# Minibinder mutations against a dynein light chain

The target was dynein light chain roadblock-type 2-like, from Phlebotominae.

Target sequence: MGEVDQKELLLYIDECFTKILEKNDVLQVIAMDENYDPVRSTMHDRQINLDYTGLFGSLLMKARRAVRLMDANDTLLEIRVRTNKHETFITPDHHVTFITIQNPIDRI

Starting binder: DEEEAFERWARRYAPRGIVIRIELPSGDPDAPPRPLAVALPTERPIDDGELRRRIVADLLEALLALLEFLAR

The two are predicted to dock like this:
Amino acid sequence: MGEVDQKELLLYIDECFTKILEKNDVLQVIAMDENYDPVRSTMHDRQINLDYTGLFGSLLMKARRAVRLMDANDTLLEIRVRTNKHETFITPDHHVTFITIQNPIDRI
Amino acid sequence: DEEEAFERWARRYAPRGIVIRIELPSGDPDAPPRPLAVALPTERPIDDGELRRRIVADLLEALLALLEFLAR
Repeated sequence: MGEVDQKELLLYIDECFTKILEKNDVLQVIAMDENYDPVRSTMHDRQINLDYTGLFGSLLMKARRAVRLMDANDTLLEIRVRTNKHETFITPDHHVTFITIQNPIDRI
Repeated sequence: DEEEAFERWARRYAPRGIVIRIELPSGDPDAPPRPLAVALPTERPIDDGELRRRIVADLLEALLALLEFLAR
């Protein structure tokens, strides 16, 4: 990856972060590259960022493979993971993937 | 309750794709189970039950690790 390509990617990530963080209930956002390494995060603890990208990157890789094996013409759009504490979105976007952590939205 | 909330969440995101739900007992017998629900929306519906079970099995280890991490 050249310096120009990396600079353009980081500018795109910053623009996306601004849009994501404007939404209600968003707590944290992590961007990871094609190697599942964190390249930008609202969290400052490096180990927490690596834990998120490692676990969610592994899930994304396995889920994409599973969808492709099921139907080569199908595409995984995103992954939504809900616990009683948080809702986490994994959204691939070309050369970067966003992991967004937010409060659960009341749907009752 | 949380079971009903997860069921509603799963139905909302199940029109296409896979919804997986895992619940583990907590270490504290007075605490509720630690649920995790995953939605994998796709462009096409998944209606092969054996394939769906295979996908869930392939993802299970990763989902259990996620549940332990997210419950902390």

Every structure and every effect on binding described here came from computation, not from experiment.

## R12F + V38S + F69L

This candidate was predicted to weaken binding relative to the starting design, our first reference. It yielded no reliable bound structure. In the reference, binder Val38 lay against target Val81, Phe69 covered target Asp51, Tyr52 and Leu55, and Arg12 had no lasting partner. Shrinking two hydrophobic contacts may have hurt, but the mutations could not be separated.

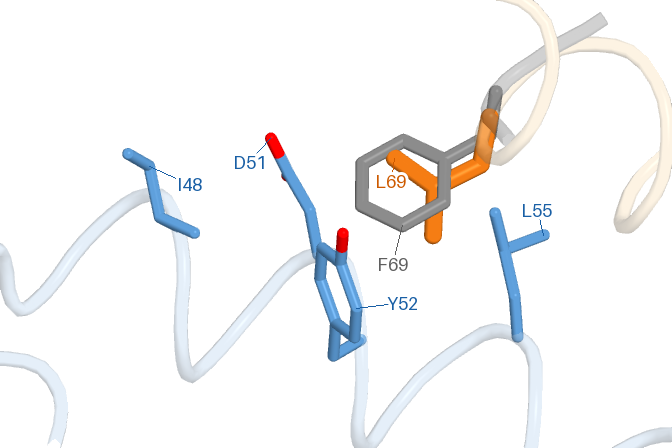
F69L beside target Asp51, Tyr52 and Leu55, with the old side chain gray, the new one orange and the target's residues blue. Only one of the repeated predictions is pictured each time, with dashes for its possible hydrogen bonds; some don't hold up in repeat predictions, and the text doesn't count them.

## L36I + L66Q + L70A

Here too, binding was predicted to weaken, and the model could not place the binder with confidence. The three binder leucines had together covered target Leu55, Phe56, Leu59, Val81 and Thr83. Polar glutamine and small alanine probably suited this largely hydrophobic surface poorly, though no single mutation could be blamed.

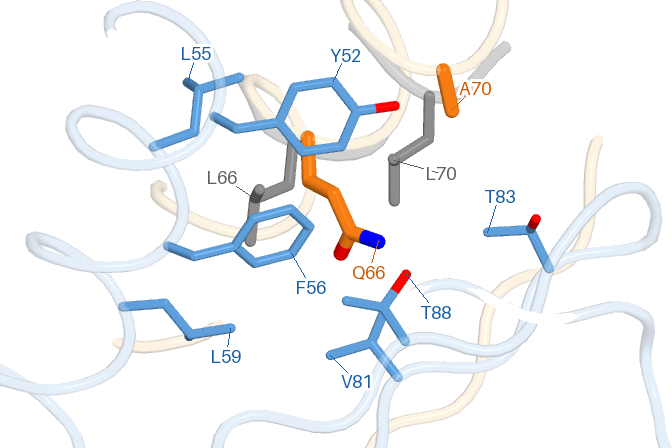
L66Q and L70A near target Leu55, Phe56, Leu59 and Thr83.

## P41I

P41I was predicted to strengthen binding greatly, and it became the reference. Binder Pro41 sat in the strand that paired with the target's strand, making a backbone hydrogen bond to target Leu77. Isoleucine kept that bond, added another to target Glu78 and reached target Arg80 with its side chain. Proline lacks a backbone NH, so replacing it probably allowed fuller strand pairing.

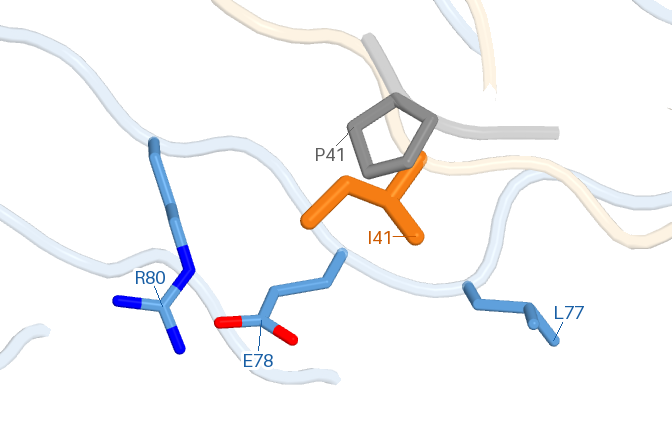
P41I with target Leu77, Glu78 and Arg80.

## P35D + L40I + A62Y

Together these mutations were predicted to weaken binding. In the binder's strand, Asp35 only grazed target Asn84, where proline had rested, and Ile40 traded target Ile79 for Leu76. In the binder's second helix, Tyr62 gained contacts with target Leu55, Ser58, Leu59 and Lys62. Losses along the strand may have outweighed those gains.

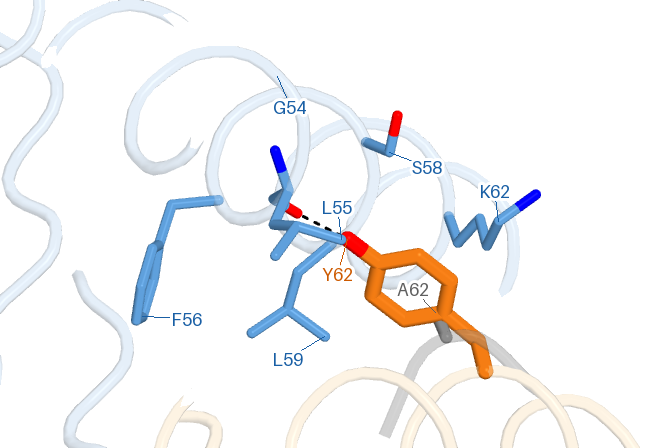
A62Y among target Leu55, Ser58, Leu59 and Lys62.

## L36M + A62D + L66I

This candidate was predicted to strengthen binding and took over as the reference. Binder Ala62 had scarcely reached the target, whereas aspartate formed a salt bridge with target Lys62 and hydrogen bonds to Ser58 and the Leu59 backbone. Binder Met36 preserved the contacts with target Val81 and Thr83, while Ile66 exchanged target Val81 for Leu59. The charge pairing was a plausible cause, but it was never tested alone.

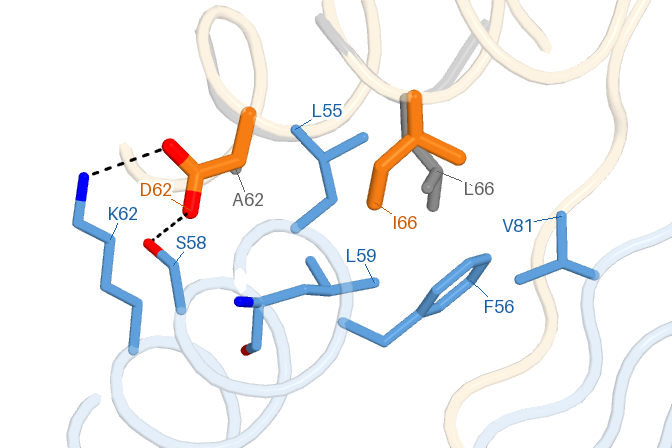
L66I and A62D facing target Leu55, Phe56, Ser58, Leu59 and Lys62.

## A5R

Predicted binding was essentially unchanged by A5R, so the reference stood. Arginine, in the binder's first helix, formed a salt bridge with target Asp106, which alanine had only brushed. Exposed charge pairs compete with water, which might explain the lack of benefit.

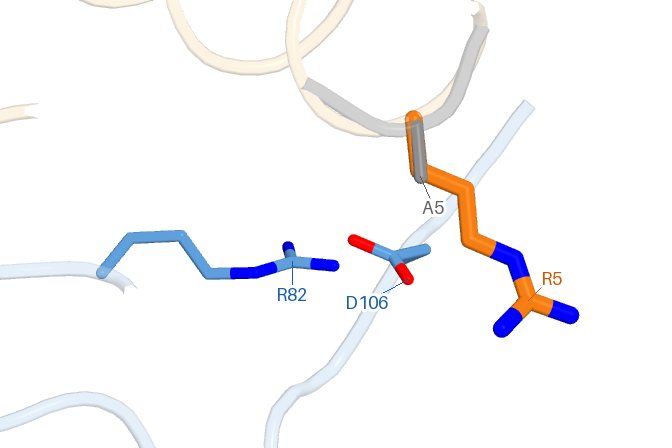
A5R near target Arg82 and Asp106.

## F6L + L51T + V56T

These mutations also left predicted binding about level and were not kept. Binder Leu6 retained target Arg82 but lost phenylalanine's contacts with Thr83 and Asn84. Binder Thr51 still met target Met70, and position 56 had no persistent partner before or after. These sites appeared to tolerate smaller side chains.

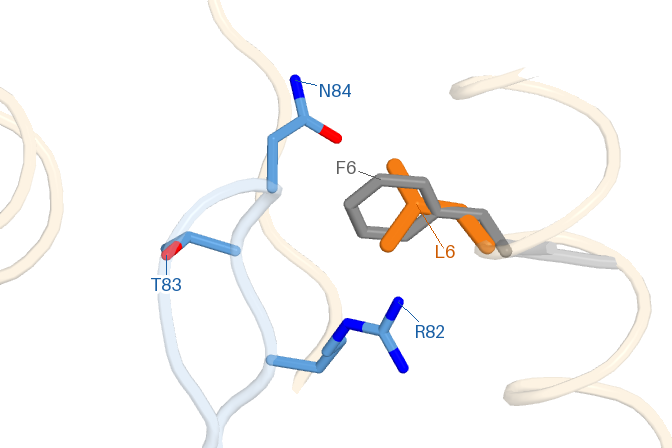
F6L beside target Arg82, Thr83 and Asn84.

## L51Y

L51Y made no appreciable difference to predicted binding. Tyrosine, in the binder's second helix, rested on target Met70 just as leucine had, so the ring found no new partner.

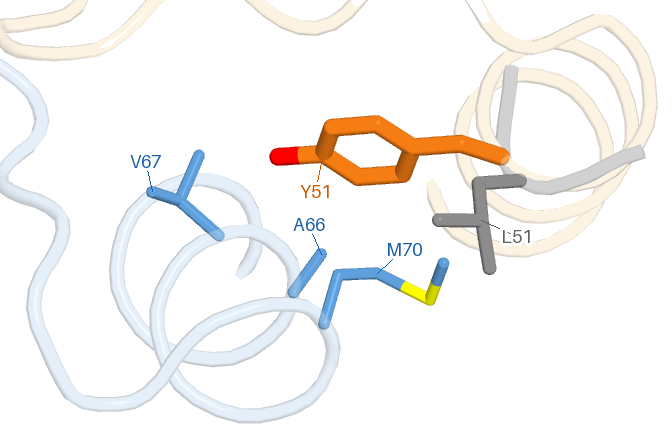
L51Y near target Ala66, Val67 and Met70.

## I46L

With I46L, binding was again predicted to hold steady. This binder loop residue lost its contact with target Met70, suggesting that the contact contributed little.

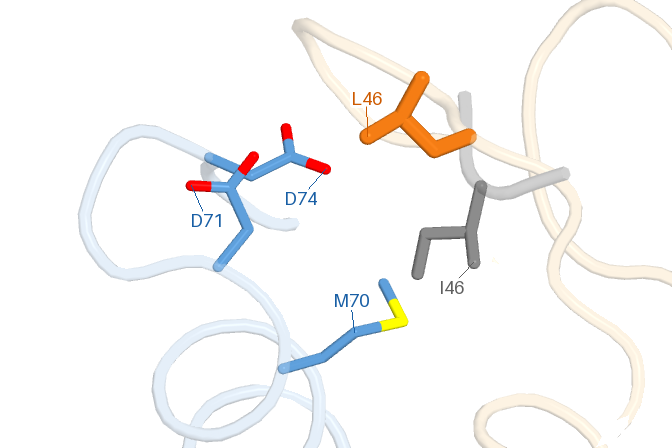
I46L near target Met70, Asp71 and Asp74.

## W9F + L40S + A71V

This combination was predicted to weaken binding sharply, and no dependable complex emerged. Binder Trp9 had lain against target Arg80 and Arg82 and hydrogen-bonded to Glu87, a bond phenylalanine's ring cannot make. Serine removed the hydrophobic bulk that binder Leu40 had set against target Ala63 and Ile79. Either loss could have mattered, as could the change at binder Ala71, whose backbone had bonded to target Lys85.

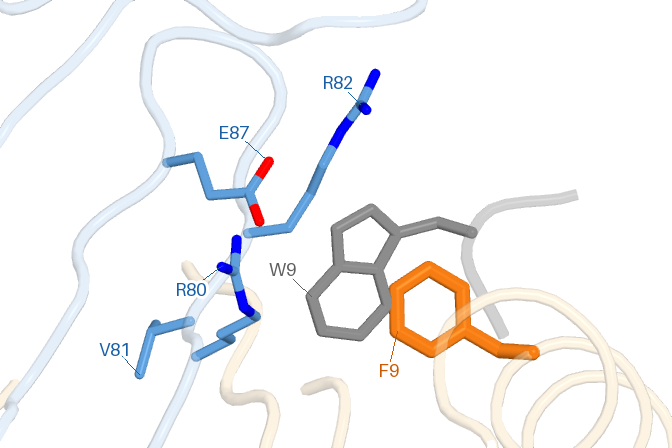
W9F with target Arg80, Arg82 and Glu87, the variant laid onto the earlier design's pose.

## E43L

E43L was predicted to leave binding much as it was. It removed a binder negative charge near target Asp74 but gave up contact with target Leu77. The loop's backbone hydrogen bonds to target Asp74 and Thr75 survived, and they probably mattered more than the side chain.

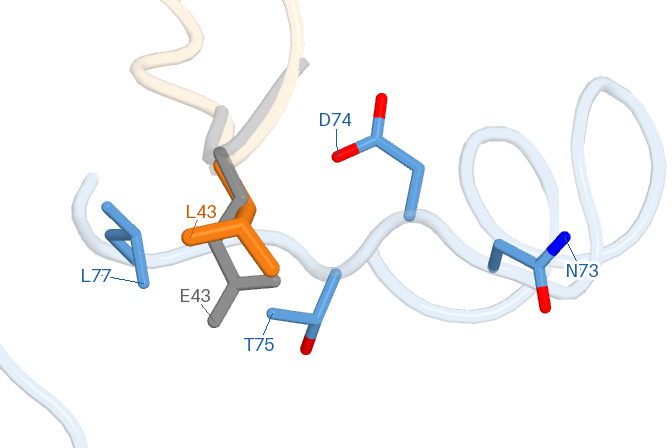
E43L beside target Asp74, Thr75 and Leu77.

## L51W

Tryptophan at binder position 51 brought no clear change in predicted binding, although it reached target Leu69 as well as Met70. With threonine and tyrosine also tolerated, this position seemed largely indifferent to size.

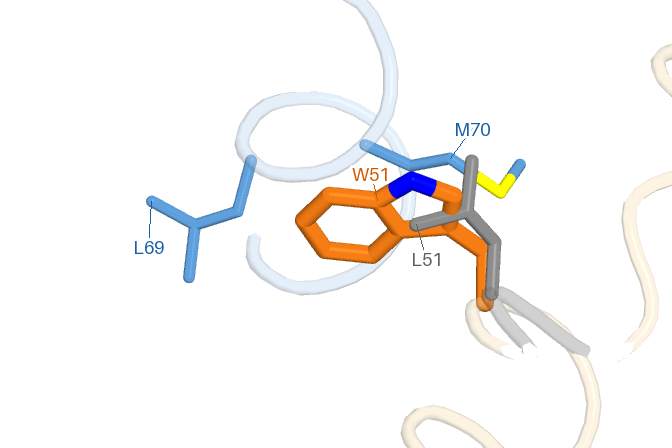
L51W with target Leu69 and Met70.

## L67D

Predicted binding hardly moved with L67D, and the reference stayed. Leu67, in the binder's second helix, had only skimmed target Thr83, and aspartate found no regular partner. The charge was probably tolerated because it lay outside the packed interface.

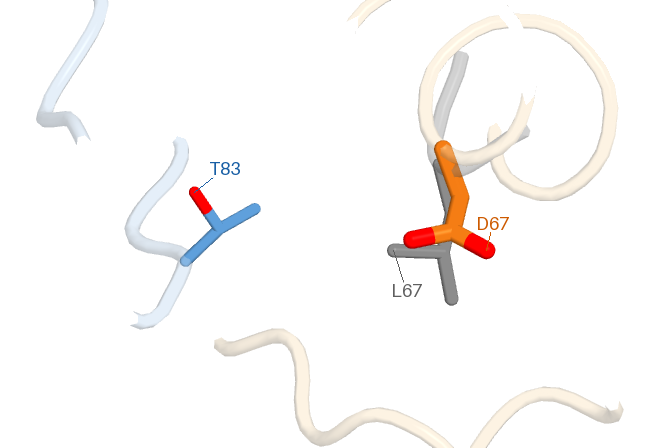
L67D near target Thr83.

## Y13F + M36F + R44Q

A large weakening of binding was predicted for this candidate. Lacking a hydroxyl, binder Phe13 lost the hydrogen bond to target Arg80, and neutral Gln44 lost the salt bridge to target Asp71. Binder Phe36 kept methionine's partners, target Val81 and Thr83. The missing polar interactions offered a likely explanation, though the bulkier ring at 36 could not be excluded.

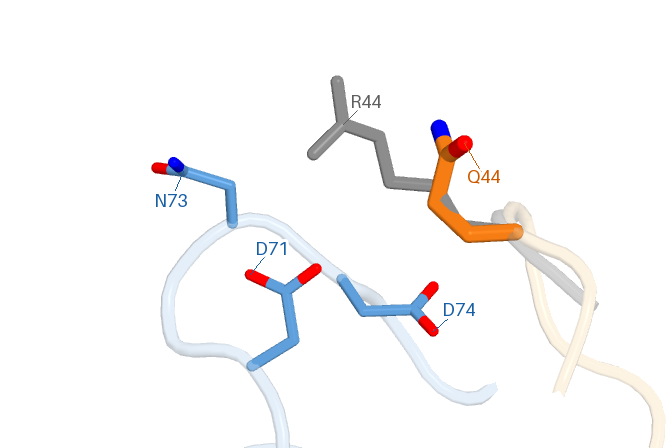
R44Q near target Asp71, Asn73 and Asp74.

## L59Q

L59Q was predicted to weaken binding. Leu59, in the binder's second helix, had nestled against the target's Leu59, Lys62 and Ala63, while glutamine made only glancing contact with that lysine. A polar amide was presumably a poor substitute on this nonpolar stretch of target helix.

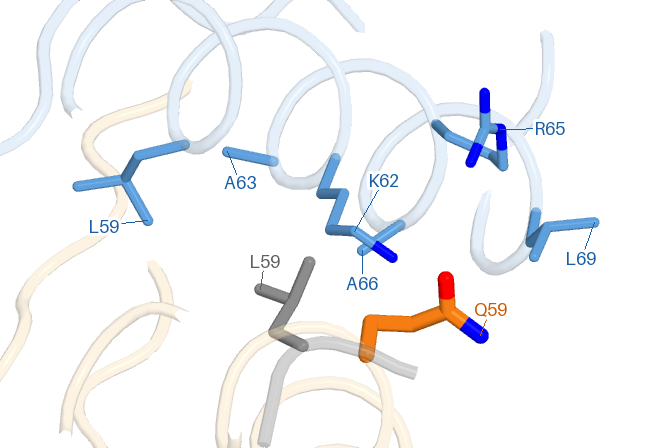
L59Q facing target Leu59, Lys62 and Ala63.

## V38Q

On its own, V38Q was predicted to weaken binding severely. Val38, in the binder's strand, had sat against target Val81, whereas glutamine only brushed target Arg80, Val81 and Arg82. Binder Phe6 also lost its packing against target Arg82, and Trp9 against Arg80 and Glu87. A polar residue here apparently unsettled the wider interface, consistent with the earlier candidate containing V38S.

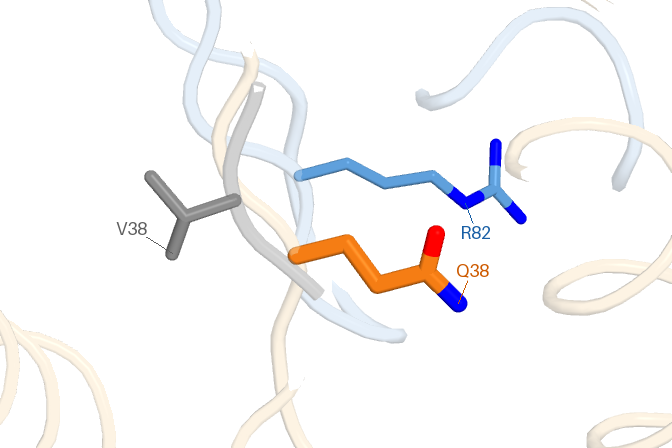
V38Q near target Arg82, with the old binder laid onto the new pose.

## What this target wants from a binder

The best design carried P41I and L36M + A62D + L66I. It was predicted to bind far more strongly than the start, with a confidently modelled interface.

Final binder: DEEEAFERWARRYAPRGIVIRIELPSGDPDAPPRPMAVALITERPIDDGELRRRIVADLLEDLLAILEFLAR

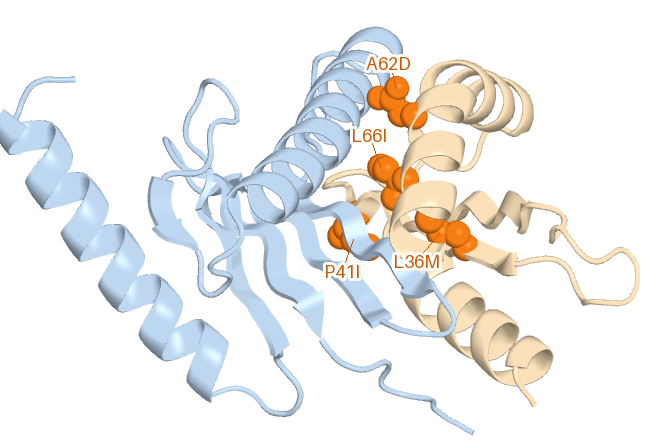
The whole final complex, with the target pale blue, the binder pale orange and the side chains that differ from the start as orange spheres.

The predictions favored a binder strand paired with target Leu77 to Arg82, with isoleucine rather than proline at binder position 41. They favored hydrophobic side chains at binder 38, against target Val81, and at binder 59, against the target's helix. Glutamine was unfavorable at both.

Evidence from combined mutations was less direct. It favored keeping binder positions 36, 40, 66, 69 and 70 hydrophobic and placing aspartate at 62, opposite target Lys62. It also supported retaining binder Trp9, Tyr13 and Arg44 for their polar interactions with target Glu87, Arg80 and Asp71, respectively.

Binder positions 5, 43, 46, 51 and 67 accepted the substitutions tried, without predicted gain. Overall, the predictions favored completing the backbone pairing and preserving matched polar partners, while avoiding small or polar replacements in the hydrophobic center of the interface.